# A nanobody against a Thoeris anti-defense 2-like protein

The target is the Thoeris anti-defense 2-like domain-containing protein from Xenorhabdus.

Target sequence, possibly one domain of the protein: MSEINKPEKTSANQNCFINPDQYKNHDVVAPVGSYPWAIIQLYLGNLMYRNDWDYPNEYIGLVPESGEGDNLPYVIKKRIHNNFEQWQPAQEDMMACDWVMY

Starting nanobody, numbered sequentially along the chain: QVQLVESGGGLVQPRGSLRLSCAASGFTSDIYAMSWYRQAPGKEREMVSTIINRNGRTNYSDSVKGRFTISRDNAKNTVYLHMNSLKPEDTAVYYCNAETWLGSPWGQGTQVTVSS

Every structure and every effect on binding described here comes from a computational prediction, and none has been measured.

## CDR2 and the target surface around G45

What happens when the nanobody takes two swaps, R to T at position 54 and L to F at position 102? The pair is predicted to be neutral, so the starting design remains the incumbent, the best design so far. The binder's R54 hydrogen bonds to the backbone of target Y43, whereas the shorter T54 only grazes target G45. In CDR3, L102 has no steady partner, and F102 just brushes target K77. The pose also shifts, bringing binder W101 against target Y59 and I60. Either the lost hydrogen bond matters little or the new packing makes up for it.

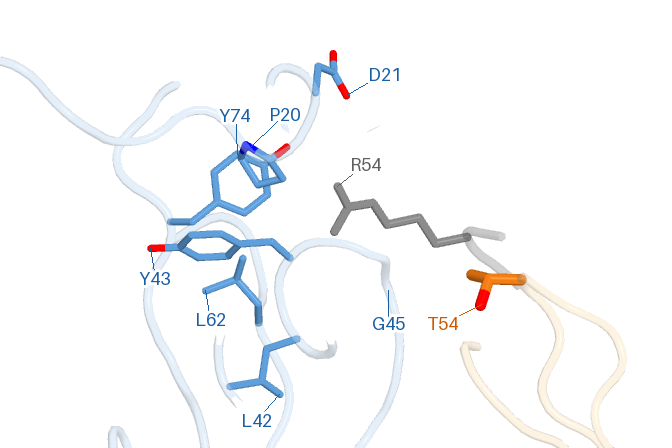
R to T at position 54, with the old side chain in gray, the new one in orange, and target residues including Y43 and G45 in blue. Here and below, any dashes link polar atoms that lie close in one sampled model; the text counts only contacts that most of the models share.

How does the binder respond to I to V at position 52? Predicted affinity decreases, and I52 stays. This CDR2 isoleucine rests against target L47, and with valine the nanobody can no longer be placed with confidence. Valine is also branched and nonpolar but has one carbon fewer, so it may fall short of the leucine.

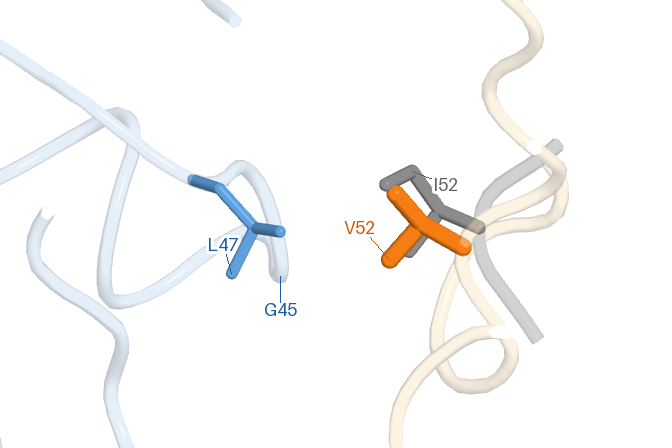
I to V at position 52, with target G45 and L47.

What about R to H at position 54 together with N to E at position 59? This round is predicted to diminish binding, and neither swap is kept. In the incumbent, R54 bonds to the backbone of target Y43, while N59 lies against target Y102 and hydrogen bonds to its backbone. The variant has no reliable pose to compare. Glutamate adds a charge and lacks asparagine's hydrogen bond donor, which could spoil the Y102 contact, but the histidine may share the blame.

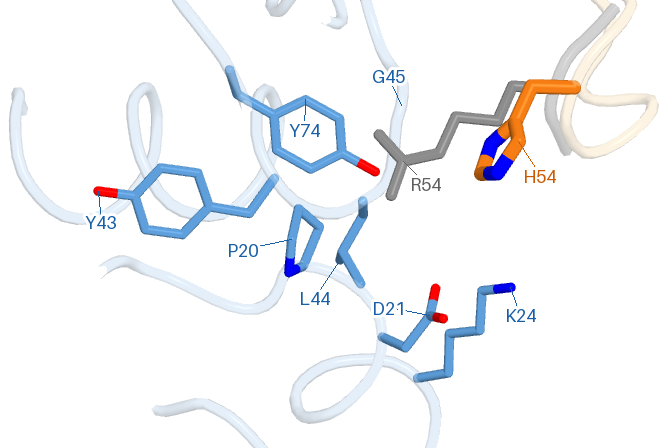
R to H at position 54, with the variant laid onto the earlier design's pose near target Y43, L44 and G45.

## CDR1, CDR2 and the patch around target L47 and Y102

What does A to L at position 33 do? It is predicted to boost binding, and this design becomes the incumbent. The small A33 of CDR1 makes no steady contact, but leucine reaches both L47 and Y102 on the target. Elsewhere, binder W101 gains contact with target Y59 and R79, while binder I52 loses touch with target L47. The likely benefit is that a larger nonpolar side chain fills space beside an aliphatic chain and an aromatic ring, shielding both from water.

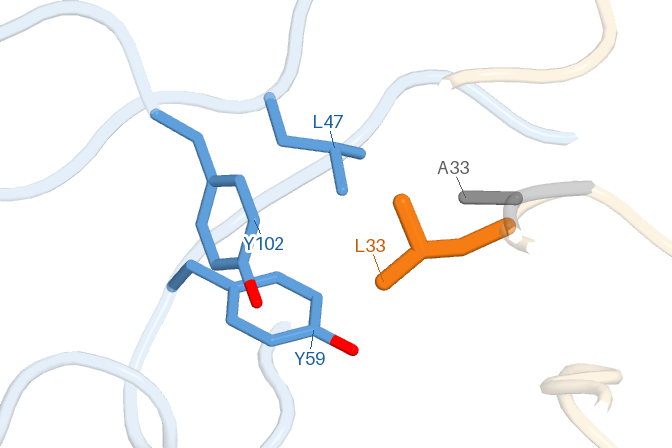
A to L at position 33, with target L47, Y59 and Y102.

How do Y to D at position 32 and N to P at position 55 fare together? Predicted affinity is far lower, and the incumbent stands. The binder's Y32 lies against target L47 and Y59 and hydrogen bonds to the latter. Its N55 bonds to target N46 and the backbone of L44. No trustworthy pose emerges for the variant, and either swap could be responsible: aspartate puts a charge where a ring covers nonpolar surface, while proline removes the amide and constrains the CDR2 backbone.

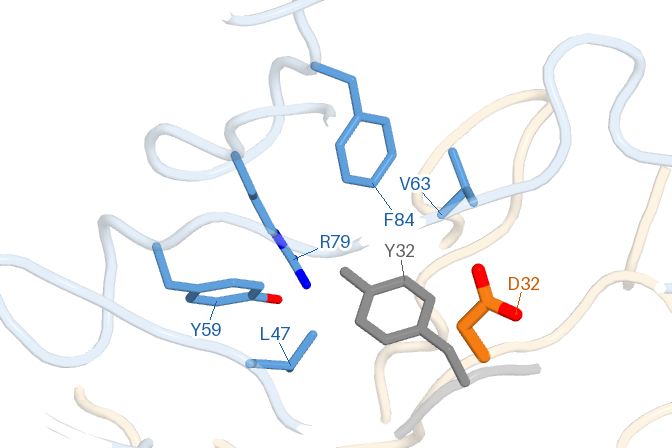
Y to D at position 32, with target residues including L47, Y59 and V63.

What follows from D to N at position 30 with L to S at position 33? The combination is predicted to be strongly deleterious and is dropped. Binder D30 only skims target G67, whereas L33 sits against target L47 and Y102. The variant's placement is uncertain. Trading leucine for a small polar serine seems the likelier cause, given the earlier gain at position 33, although this round does not separate the swaps.

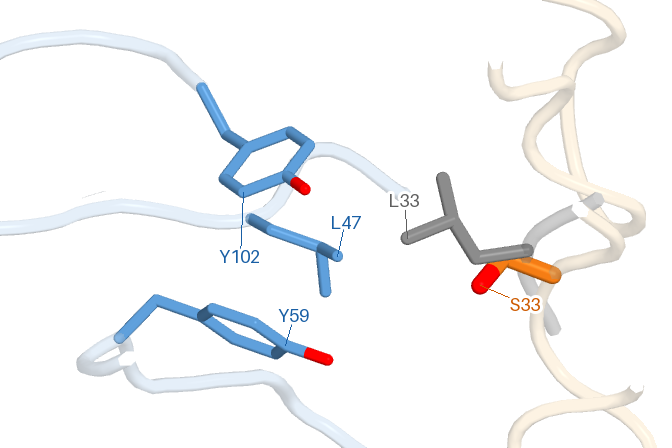
L to S at position 33, with target L47, Y59 and Y102.

What is the effect of R to L at position 57? Predicted affinity decreases, so R57 is retained. The binder's arginine lies along target M101 and hydrogen bonds to the backbone of Y102, at the end of the target chain. Leucine gives up both interactions and makes only glancing contact with target N46. This site appears to suit a long side chain with a polar tip, which can pack and bond at once.

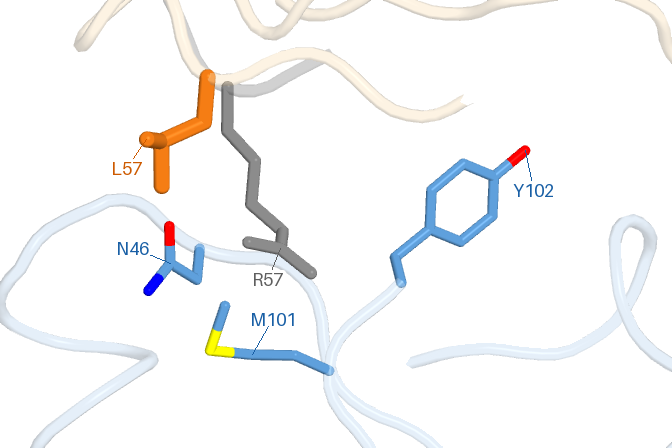
R to L at position 57, with target N46, M101 and Y102.

What if CDR1 takes Y to G at position 32 and L to A at position 33? These swaps are predicted to diminish binding and are not carried forward. They strip away the side chains with which the loop covers target L47, Y59 and Y102, and the complex cannot be modelled confidently. Returning to alanine undoes an earlier gain and could explain the decline alone. Glycine may add to it by removing the ring and loosening the loop.

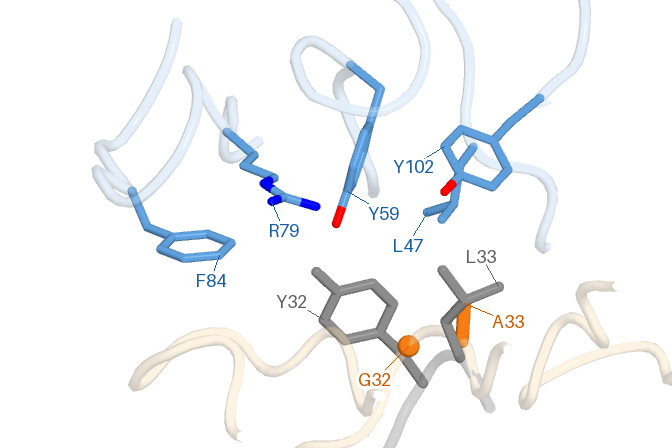
Y to G at position 32 and L to A at position 33, with target residues including L47, Y59 and Y102.

Where do N to T at position 55 and L to E at position 102 lead? Predicted affinity increases, and both swaps enter the incumbent. Binder T55 keeps the hydrogen bond to target N46 and trades the one to the L44 backbone for a close fit against G45. Binder I52 regains target L47, while R54 loses its bond to target Y43. Neither leucine nor glutamate at binder position 102 has a steady partner. The contacts therefore point to threonine, whose branched side chain may suit the exposed backbone of a glycine, but an indirect contribution from glutamate remains possible.

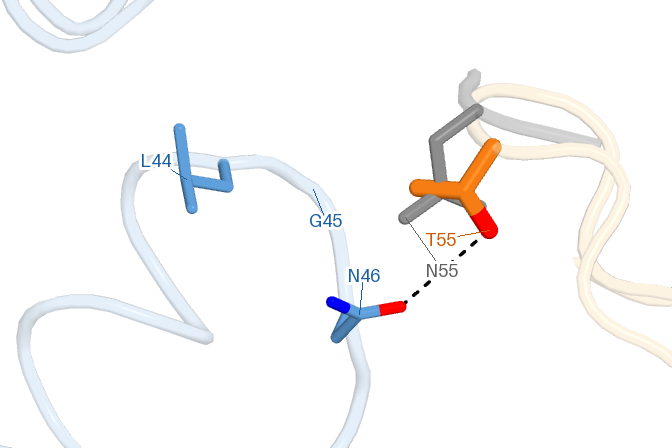
N to T at position 55, with target L44, G45 and N46.

## CDR1, CDR3 and the target strands

How does the design fare with Y to F at position 32 and S to D at position 104? Predicted affinity is lower, and both swaps are discarded. Binder F32 still meets target L47 and Y59, but without a hydroxyl it loses the hydrogen bond to Y59. Binder D104 forms a salt bridge with target R79, where serine has no steady contact. The hydroxyl may be worth more than the new bridge, or the aspartate may cost more to pull out of water than it returns. An added salt bridge does not guarantee a better design.

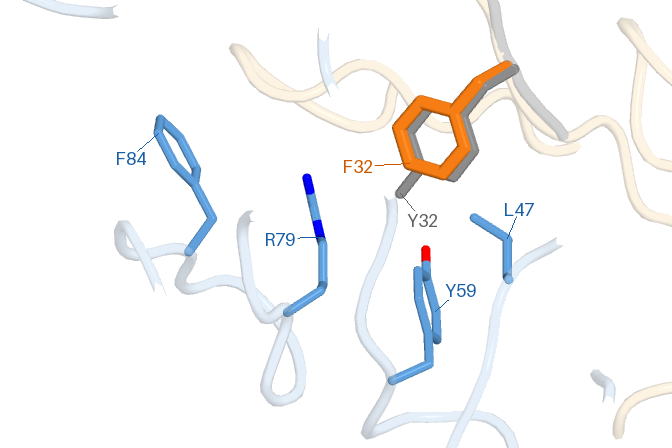
Y to F at position 32, with target L47, Y59, R79 and F84.

What comes of W to F at position 101 and G to T at position 103? The pair is predicted to be beneficial and is carried forward. Binder W101 spreads over target Y59, G61, V63, K77, R79 and F84. The smaller F101 leaves R79 and F84, keeps the rest, and adds L47 and I60. Its neighbors adjust: binder E99 settles against target Y59, while Y32 moves to target V63, giving up L47 and Y59 along with its hydrogen bond. Binder G103 grazes target F84, and T103 has no steady partner. Phenylalanine may sit more snugly on the strands, though threonine could also help by shaping the loop.

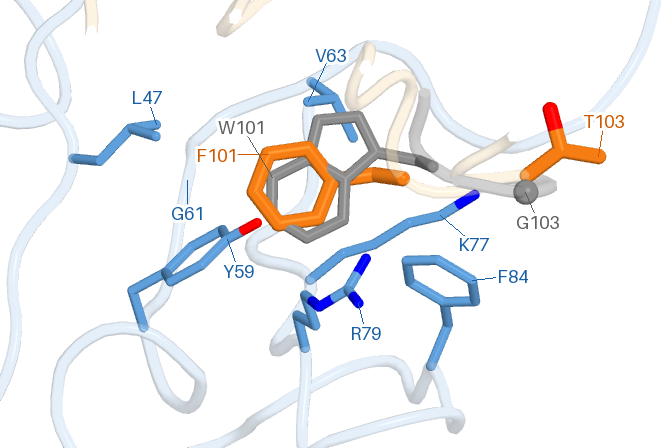
W to F at position 101 and G to T at position 103, with target residues including L47, Y59, V63 and F84.

And F to S at position 101? Predicted affinity decreases sharply, so F101 stays. Serine touches target V63 and F84, and its backbone hydrogen bonds to K77, but the ring's contacts with L47, Y59, I60 and G61 are gone. Binder Y32 picks up target L47 and F84, while E99 no longer rests against target Y59. Because this swap comes alone, the loss belongs to position 101, probably because a small neutral side chain offers too little in place of the ring's broad packing.

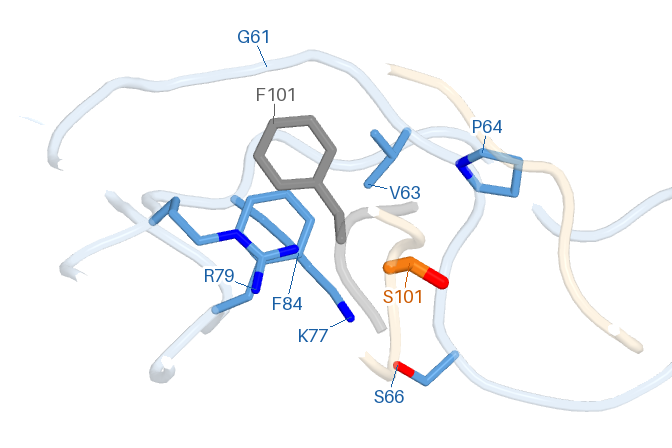
F to S at position 101, with target residues including G61, V63, K77 and F84.

## Target R79 and the loop around S66 and G67

What results from S to R at position 29 with E to D at position 99? Predicted affinity is about the same, and the incumbent is unchanged. Binder R29 reaches target G67, where serine has no steady contact. Though shorter than glutamate, D99 preserves the hydrogen bond to target Y59 and the salt bridge with R79, losing only the packing against R79. Binder Y37 and N97 gain hydrogen bonds to target N57 and R79 respectively, and F101 meets target K78. Either acid seems able to serve here, but the contacts do not explain why the additions bring no gain.

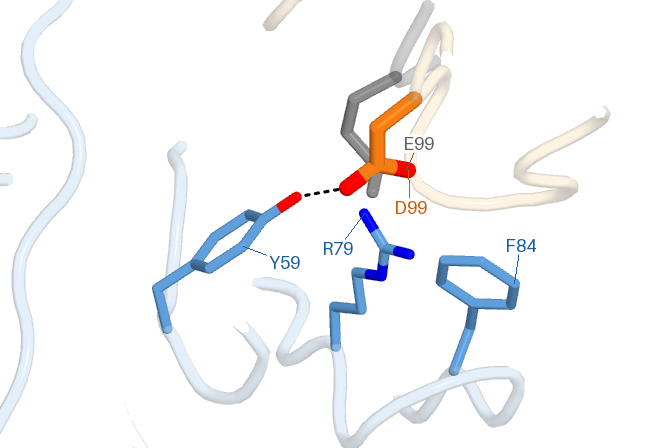
E to D at position 99, with target Y59, R79 and F84.

What if S to R at position 29 is paired with S to T at position 104? This round is also predicted to be neutral, and neither swap is adopted. Binder R29 lies against target G67 and hydrogen bonds to the backbone of S66. Binder position 104 exchanges a faint contact with target R79 for packing against F84. These contacts may be too peripheral and exposed to water to add much.

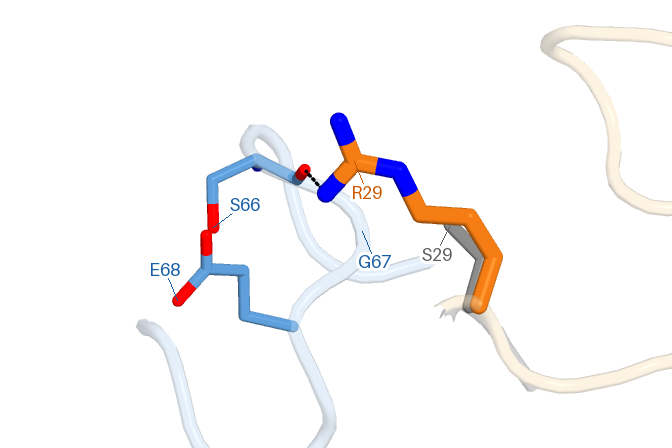
S to R at position 29, with target S66, G67 and E68.

How does the binder take E to A at position 99 with F to D at position 101? Predicted affinity is roughly unchanged, and the incumbent stays. Alanine loses the hydrogen bond to target Y59 and the salt bridge with R79. Binder D101 turns toward target P64, E65 and S66, hydrogen bonding to S66 and engaging K77 through a salt bridge and a backbone hydrogen bond. Binder Y32 recovers target L47 and its bond to Y59, and D30 meets target P64. This polar network may compensate for the missing ring in a way serine cannot, although D101 is seen only alongside A99.

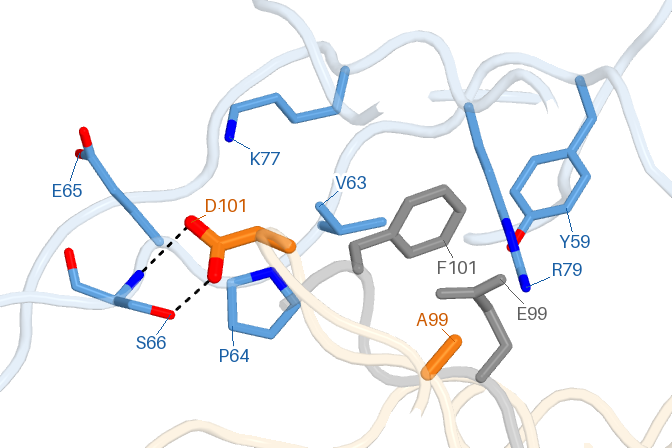
F to D at position 101 and E to A at position 99, with target residues including Y59, S66, K77 and R79.

What does S to R at position 29 do alone? It is predicted to be neutral, and S29 remains. The binder's arginine again rests on target G67, where serine has no steady partner. Isolating the swap supports what the paired rounds suggest: reaching this loop from position 29 adds little.

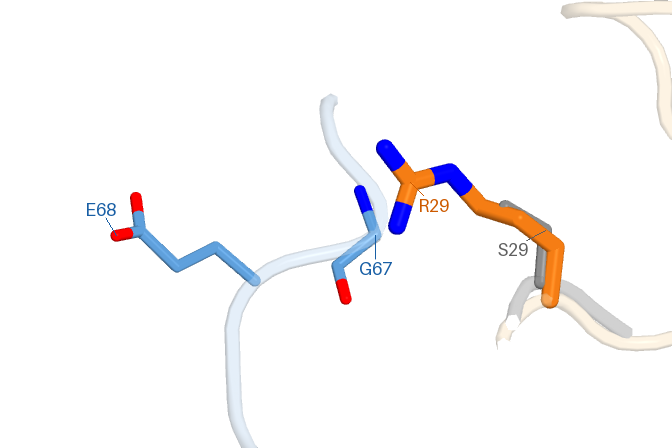
S to R at position 29, with target G67 and E68.

## The whole interface

The best design carries A to L at position 33, N to T at position 55, W to F at position 101, L to E at position 102 and G to T at position 103. Its predicted affinity is far higher than that of the starting nanobody, and its interface is modelled with moderate confidence.

Its sequence is: QVQLVESGGGLVQPRGSLRLSCAASGFTSDIYLMSWYRQAPGKEREMVSTIINRTGRTNYSDSVKGRFTISRDNAKNTVYLHMNSLKPEDTAVYYCNAETFETSPWGQGTQVTVSS

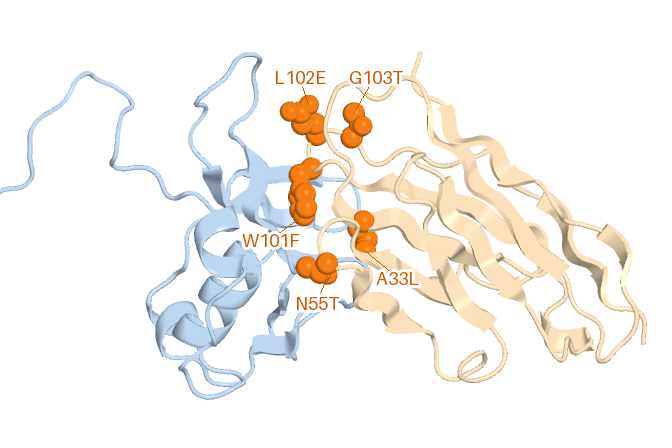
The final complex, with the target in pale blue, the binder in pale orange and the side chains that differ from the start as orange spheres.

The predictions favor a binder that covers the nonpolar surface around target L47, Y59, V63 and Y102. That means leucine at position 33, isoleucine over valine at 52, tyrosine at 32 and phenylalanine at 101. Binder Y37 and M47 on target P56, and T50 on target Y102, extend the interface but are untested.

Around this core, the predictions favor polar side chains with specific partners: threonine at 55 for target G45 and N46, and arginine at 57 and asparagine at 59 for the backbone of target Y102. An acid at 99 pairs with target Y59 and R79, although alanine there combined with aspartate at 101 does about as well.

New contacts from binder positions 29 and 104 bring no predicted gain. The clearest swaps to avoid are serine at 101, valine at 52 and leucine at 57. Small side chains at 33 are also disfavored, as are, on the evidence of paired swaps only, replacements for tyrosine at 32, proline at 55 and glutamate at 59.